# Minibinder design against an RloB domain-containing protein

The target is an RloB domain-containing protein from Pseudomonadota.

Target sequence: MRRPQRRRIPQRRRLFVGCEGESERGYGAFLTRLIEDQQLAVHLDLVVLQPGGGDPCGIVELAARRIAQKQKSRGEPYDRKIVLLDADRLGAVPERDQRLFQLSRRENIHLVWQRPCHEATLLHHIDGCERLDPQSTAGALRELRRRWNDYQKGMSANRLAERLDLDAVHRAAAVEQDLAVFLTEIGLVR

Starting binder sequence: QTEKEDEEEENQEMAELLVERLKRLAKQFNDPDATKKERKSLAKIMKRLLKRILSLKKATPGLSKKLLKEIKEIKKIFKEVVKKLNQ

Modelled complex:
């Protein structure tokens, strides 16, 4: 932990945040920094859903197992359960895509679709890039690095905070519908 | 009927995401730098997505009018993709 001591905040809402990889965890940790700065009574339990290589259904299946395990050990449910997903992978295996939506509904897991991928979501945080619409993951990374030349996957919250701030989060929320819902649940938007 | 309404909302969201993905693949297909092998691979994926989208449309009478219009558009887009592959 980069924080010096564990804080005791009774009545913090705890949200499960499923992260496909280190990039999403880093973004979640950056949001945690903003939550603390805004003194919001929310805790993001960031869970990396790896080893990777799974399809979106596999990611949500792992999330459901981790949620059940953590709720059992903690003795109480999460207030909200969220999983960040890349939209670029949906539709490849129709049977598993249907199972994905059935499972998310059954387990009350809110899906935050990144279109087409996480780097496109990050790109929409950059001033003047809100309307950019990269058509592929490679395209999204290229556009992002053009404006953020030392960007690397899995950046820490401190490195993300060098470029992103609350204003950037508000910009992204204006064009990222699923993300905006999540950010509203946190209280960082609106 | 809450379960039926949930299923229709899920199908609406899924179809929207698939339509968006198909449109992105079509733009990749039309990229001047795309190779013939890449274009064939893209078209194969687009065909699977279109089949799935049409199945969702058939199963879901309550799809939005905007989505129904977009489905008509992607059918035309894929017809042009097939035409270009046959040249």
């Amino acid at each position: 932990m980069r924080r010096p001591q564990r804080r005791r905040i009774p009545q913090r809402r705890r949200l499960f945040v499923g992260c496909e990889g280190e990039s999403e965890r880093g973004y979640g940790a950056f949001l945690t920094r903003l939550i603390e700065d805004q003194q919001l009574a929310v805790h993001l339990d960031l869970v990396v859903l790896q080893p990777g290589g799974g399809d979106p259904c596999g990611i949500v299946e792992l999330a459901a197992r981790r949620i059940a395990q953590k709720q059992k050990s903690r003795g109480e449910p999460y207030d909200r359960k969220i999983v960040l997903l890349d939209a670029d992978r949906l539709g490849a295996v129709p049977e598993r895509d249907q199972r994905l939506f059935q499972l998310s509904r059954r387990e009350n897991i809110h899906l935050v679709w990144q279109r087409p991928c996480h780097e496109a979501t990050l790109l929409h945080h950059i001033d003047g890039c809100e309307r950019l619409d990269p058509q592929s993951t490679a395209g999204a990374l290229r556009e992002l690095r053009r404006r953020w030349n030392d960007y690397q996957k899995g950046m820490s919250a401190n490195r993300l905070a060098e470029r992103l701030d609350l204003d950037a989060v508000h910009r992204a929320a204006a064009v990222e519908q699923d993300l905006a819902v999540f950010l509203t649940e946190i209280g960082l938007v609106r | 009927q809450t379960e039926k309404e949930d299923e229709e909302e899920e199908n609406q969201e899924m179809a929207e995401l698939l339509v968006e993905r198909l449109k992105r693949l079509a733009k990749q297909f039309n990229d001047p730098d795309a190779t013939k092998k890449e274009r064939k691979s893209l078209a194969k994926i687009m065909k699977r997505l279109l089949k799935r989208i049409l199945s969702l449309k058939k199963a879901t009478p309550g799809l939005s009018k905007k989505l129904l219009k977009e489905i008509k558009e992607i059918k035309k887009i894929f017809k042009e993709v097939v035409k270009k592959l046959n040249q």

All structures and binding effects described here are computed predictions rather than measurements.

## The binder's first helix

The first mutant changes binder Gln28 to Phe, and its predicted affinity, set against the starting design, comes out behind. The substitution replaces a polar amide with an aromatic ring. Neither version can be placed on the target with confidence, so contacts cannot explain the difference, and Gln28 stays.

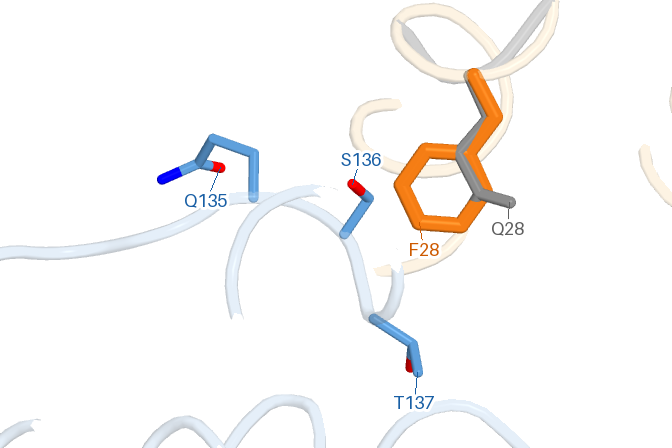
Gln28 to Phe near target Gln135, Ser136 and Thr137, with the old binder laid onto the new pose, the old side chain gray, the new one orange and target residues blue. Dashes in these pictures mark polar contacts in a single prediction; the text goes by what most predictions agree on, which may be fewer bonds.

The Met14 to Ile mutant is expected to show stronger binding than the starting design. The binder now has a well-defined position, with Ile14 resting against Asp97, Gln98 and Phe101 on a target helix. Isoleucine is branched and less flexible than methionine, and may offer this patch a firmer hydrophobic surface. This mutant becomes the best design so far.

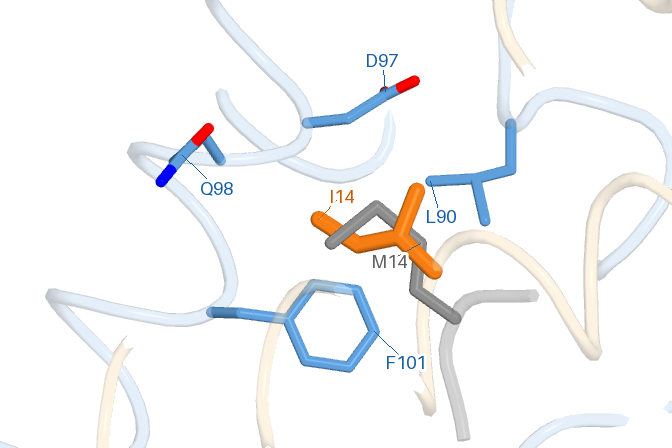
Met14 to Ile beside target Leu90, Asp97, Gln98 and Phe101.

Glu20 to Tyr, made on the Ile14 design, is a large predicted loss for binding. Glu20 lies against target Arg115 and forms a salt bridge with it, whereas the mutant has no reliable placement. Tyrosine can stack on an arginine but cannot balance its charge, which suggests that the charge pairing matters here. Glu20 is kept.

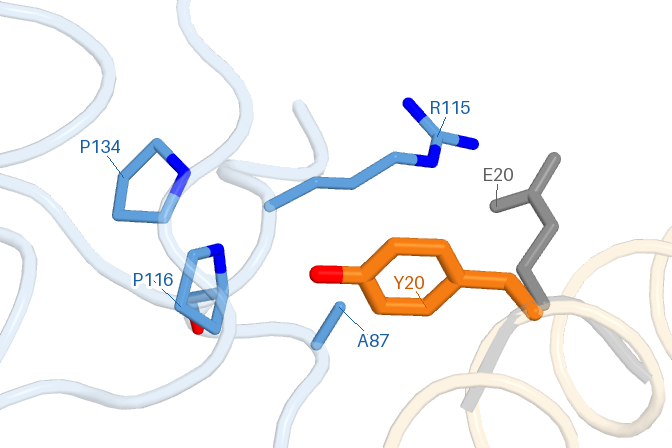
Glu20 to Tyr with target Ala87, Arg115, Pro116 and Pro134.

With Leu17 to Gln, the binder is modelled to hold the target far more loosely than the best design so far. Leu17 sits in a hydrophobic patch formed by target Leu90, Phe101 and Trp113, and with glutamine the binding mode becomes uncertain. The side chains are similar in size, so the likely cost is burying a polar amide among nonpolar groups. Leucine remains.

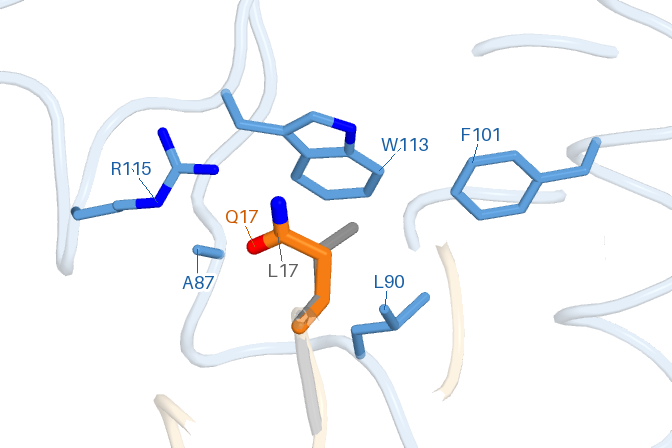
Leu17 to Gln, overlaid on the earlier design's pose, near target Leu90, Phe101 and Trp113.

Incorporating Arg21 to Tyr is predicted to reduce affinity sharply. Arg21 leans on target Asp88 and hydrogen-bonds to the target backbone at Asp88 and Leu90, while the mutant yields no dependable complex. Arginine's long, flexible side chain can donate to several carbonyls at once, an arrangement that a rigid ring with one hydroxyl probably cannot copy. The substitution is dropped.

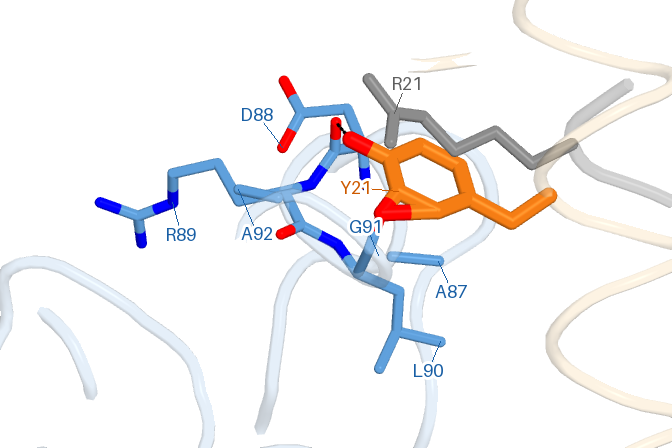
Arg21 to Tyr along the target stretch from Ala87 to Ala92.

The computed affinity of the Glu10 to Gly mutant comes out far behind that of the best design so far. Glu10 lies across target Phe101, Gln102 and Arg105, forming a salt bridge with the arginine. With glycine, the binder's position is unresolved. Glycine removes the packing surface along with the charge and also tends to weaken helices, so this mutant alone cannot say which loss matters. It is set aside.

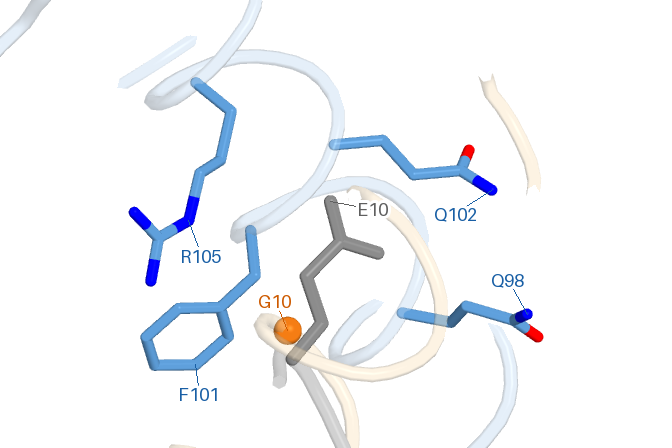
Glu10 to Gly facing target Gln98, Phe101, Gln102 and Arg105.

The Glu20 to Lys mutant is expected to bind much more weakly than the best design so far. It reverses the charge that pairs with target Arg115, and no convincing bound arrangement emerges. Repulsion between lysine and arginine is a plausible cause. Together with the tyrosine result, this points to a preference for an acid at binder position 20, and the glutamate stays.

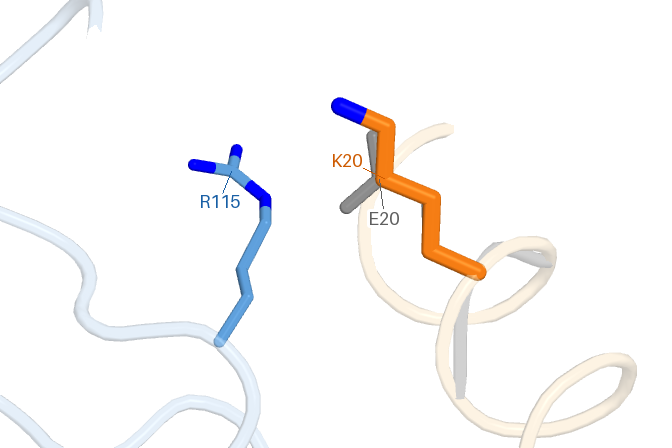
Glu20 to Lys, superimposed on the earlier design's pose, next to target Arg115.

Arg24 to Lys is a heavy loss for predicted binding. Arg24 rests against Pro116 and Gln135 in the target's loops, whereas the lysine version cannot be positioned reliably. Both residues are positive, so charge alone seems insufficient. Arginine's longer reach and flat guanidinium group may be what fits between these loops, and it is retained.

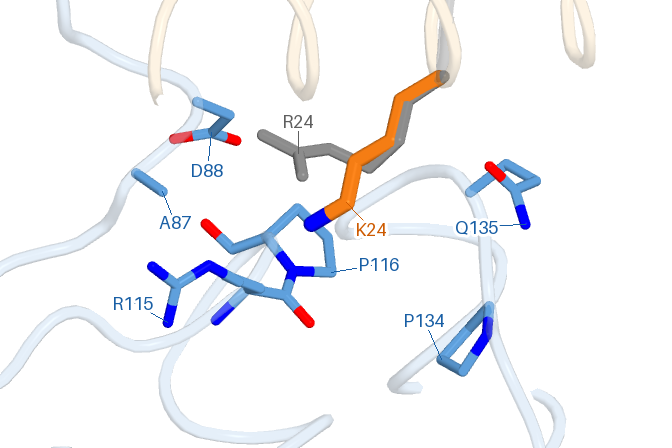
Arg24 to Lys, laid onto the earlier design's pose, among target Asp88, Arg115, Pro116 and Gln135.

## The second helix and the target's loops

Once Arg52 is changed to Tyr, the binder is predicted to bind the target far more tightly. This position lies on the binder's second helix, where arginine touches only target Pro94. Tyrosine spreads over target Gly91, Pro94 and Asp97, hydrogen-bonding to Asp97 and to the backbone of Pro94. Elsewhere, binder Arg24 gains a salt bridge with target Asp88. A flat ring with a polar tip appears well suited to a glycine and proline surface bordered by an acid. The best design so far now carries Ile14 and Tyr52.

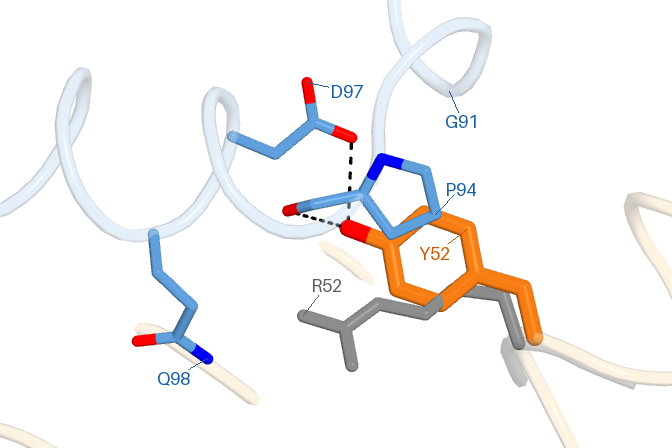
Arg52 to Tyr with target Gly91, Pro94, Asp97 and Gln98.

Incorporating Arg24 to Tyr into this design is expected to cut affinity steeply. Arg24 now pairs with target Asp88 as well as touching Pro116 and Gln135, and the mutant has no trustworthy placement. Neither lysine's charge nor tyrosine's flat shape stands in for arginine, which suggests that the site favors both features together. Arg24 stays.

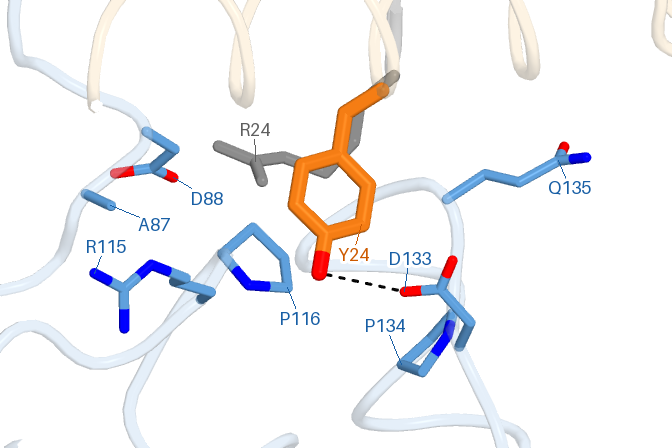
Arg24 to Tyr near target Asp88, Pro116, Asp133 and Gln135.

The modelled affinity of the Tyr52 to Phe mutant, set against the best design so far, comes out far behind. Removing the hydroxyl eliminates the hydrogen bonds to target Asp97 and the Pro94 backbone. The ring keeps contact with Pro94 but trades target Gly91 and Asp97 for Glu95 and Gln98. The first helix also rearranges its contacts: binder Asp6 and Arg24 lose salt bridges, while Glu13, Leu18 and Arg21 gain interactions. The hydroxyl probably holds the ring in place, and Tyr52 is kept.

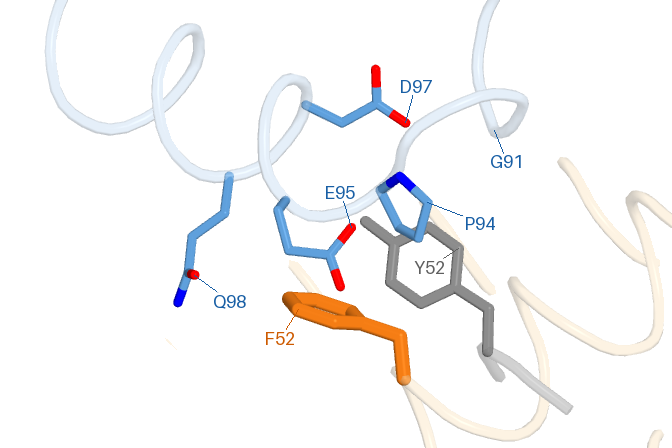
Tyr52 to Phe beside target Gly91, Pro94, Glu95, Asp97 and Gln98.

## Nonpolar positions on both helices

The Ile14 to Ser mutant is predicted to show much weaker binding than the best design so far. Isoleucine covers target Asp97, Gln98 and Phe101, but with serine the complex is no longer well defined. A small polar side chain presumably leaves this surface unfilled, particularly beside the aromatic ring. The design keeps Ile14.

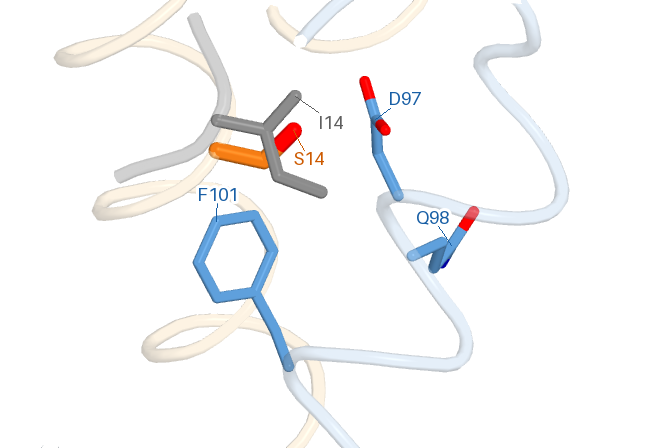
Ile14 to Ser opposite target Asp97, Gln98 and Phe101.

Leu49 to Ser is a large loss for computed binding. From the second helix, leucine presses on target Gly91, which serine only grazes. Binder Ile14 loses contact with target Asp97, and binder Arg24 loses both its salt bridge to Asp88 and its contact with Pro116, although binder Leu17 now reaches target Phe101. Because glycine has no side chain, the binder may have to supply the bulk here to stay properly seated. Leu49 remains.

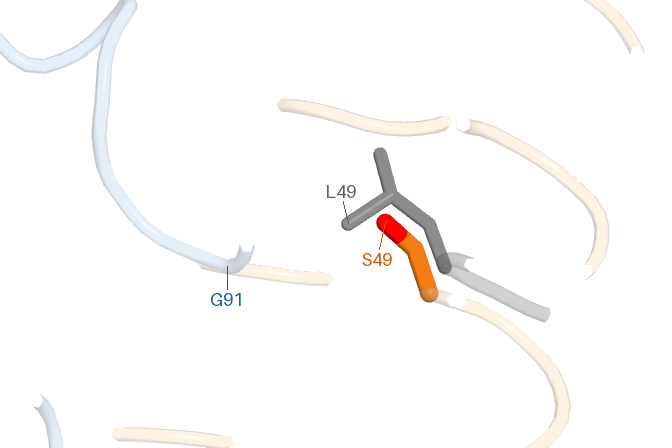
Leu49 to Ser next to target Gly91.

With Ile14 to Phe, the binder is expected to bind about as well as before. The ring meets the same target residues as isoleucine: Asp97, Gln98 and Phe101. Nearby contacts shift, with target Arg105 pairing with binder Glu13 in place of Asp6, and binder Leu18 leaving target Leu90. The site seems to have room for a larger hydrophobic group without rewarding it, so Ile14 is carried forward.

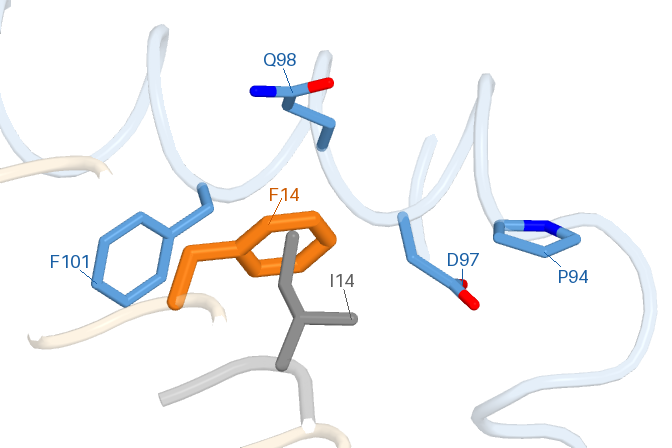
Ile14 to Phe with target Pro94, Asp97, Gln98 and Phe101.

## Polar positions along the first helix

Incorporating Glu13 to Val is predicted to leave affinity essentially unchanged. Both side chains lie against target Phe101. That contact probably relies on glutamate's carbon stem, which valine can replace, and the charge appears dispensable in this design. Glu13 stays.

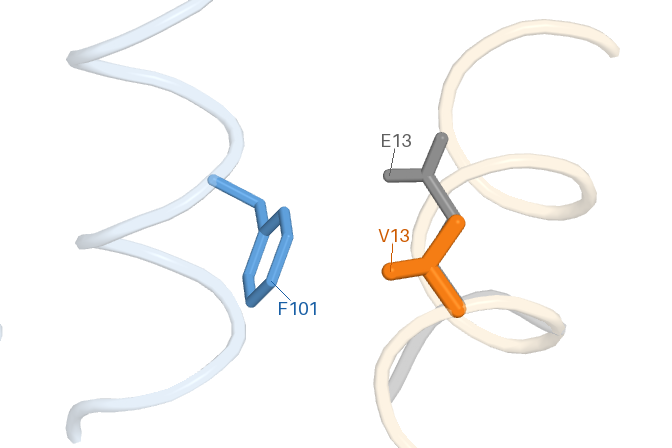
Glu13 to Val beside target Phe101.

The predicted affinity of the Asn11 to Tyr mutant comes out about even with the best design so far. Asparagine hydrogen-bonds to target Gln98, while tyrosine rests against the same residue without that bond. The packing may roughly compensate for the lost polar interaction. Asn11 is retained.

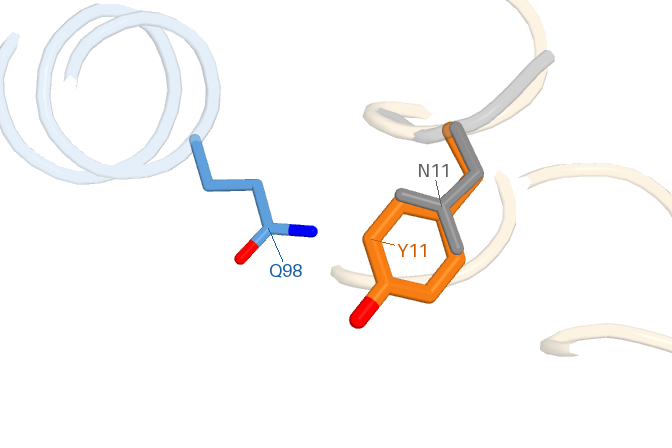
Asn11 to Tyr next to target Gln98.

The Glu10 to Ile mutant is expected to show stronger binding than the best design so far. Glutamate touches target Phe101 and Gln102 and forms a salt bridge with Arg105, whereas isoleucine fits against each of them without the charge. Binder Glu13 picks up a salt bridge to Arg105, and binder Asp6 stops packing against that arginine but remains paired with it. Binder Arg48 also gains a hydrogen bond to the backbone of target Gly91. Read alongside the glycine mutant, this suggests that position 10 needs side-chain bulk more than charge, at least when neighboring acids can serve the arginine. Ile10 is adopted.

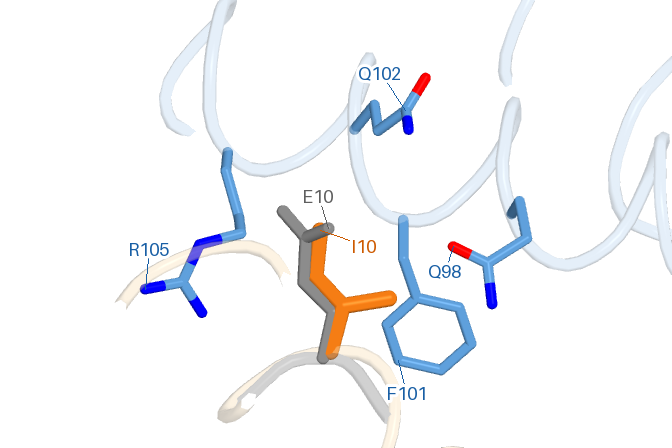
Glu10 to Ile facing target Gln98, Phe101, Gln102 and Arg105.

Lys27 to Met, made on the Ile10 design, is modelled as roughly binding-neutral. Lysine forms a salt bridge with target Asp133 and lies along Gln135. Methionine keeps only the Gln135 contact, while binder Gln28 comes to touch target Ser136. The salt bridge may contribute little, or the new contact may offset its loss. Lys27 stays.

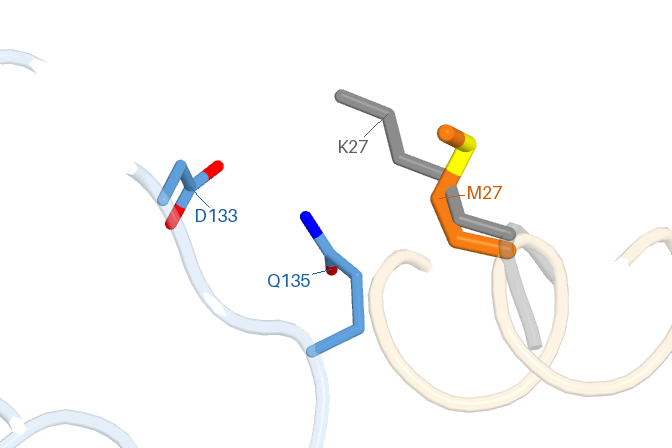
Lys27 to Met with target Asp133 and Gln135.

## The whole interface

The best design overall combines Glu10 to Ile, Met14 to Ile and Arg52 to Tyr. It is predicted to bind far better than the starting design, and its interface is modelled with confidence.

Final binder sequence: QTEKEDEEEINQEIAELLVERLKRLAKQFNDPDATKKERKSLAKIMKRLLKYILSLKKATPGLSKKLLKEIKEIKKIFKEVVKKLNQ

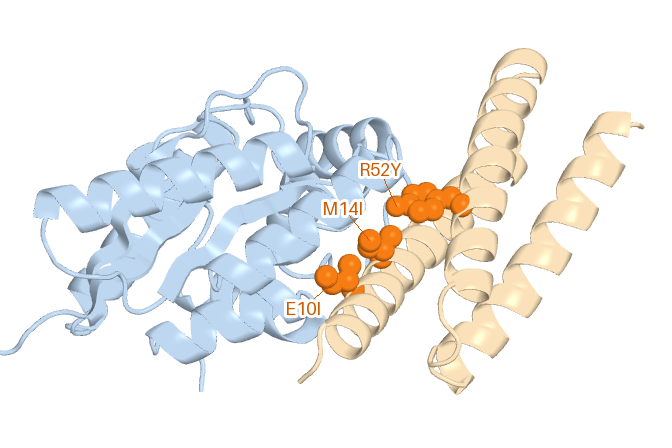
The final complex, with the target pale blue, the binder pale orange and the side chains that differ from the start shown as orange spheres.

The predictions favor a hydrophobic stripe on the binder's first helix, with Ile10 and Ile14 around target Phe101 and Leu17 against target Leu90 and Trp113. Position 14 also accepts phenylalanine, while methionine does less well. Farther along, they favor specific charged side chains: Glu20 for target Arg115, Arg21 for the target backbone at Asp88 and Leu90, and Arg24 for target Asp88, Pro116 and Gln135. On the second helix, they favor the bulk of Leu49 over target Gly91 and a tyrosine at position 52, with its ring on target Pro94 and its hydroxyl available to Asp97.

Binder positions 11, 13 and 27 each tolerate the one replacement tried and look like the freest places to vary. The changes to avoid, by these predictions, are small or polar residues at positions 14, 17 and 49, glycine at 10, loss of the acid at 20, and replacement of the arginines at 21 and 24. Even substitutions that look conservative, such as Arg24 to Lys and Tyr52 to Phe, carry large predicted costs against this target.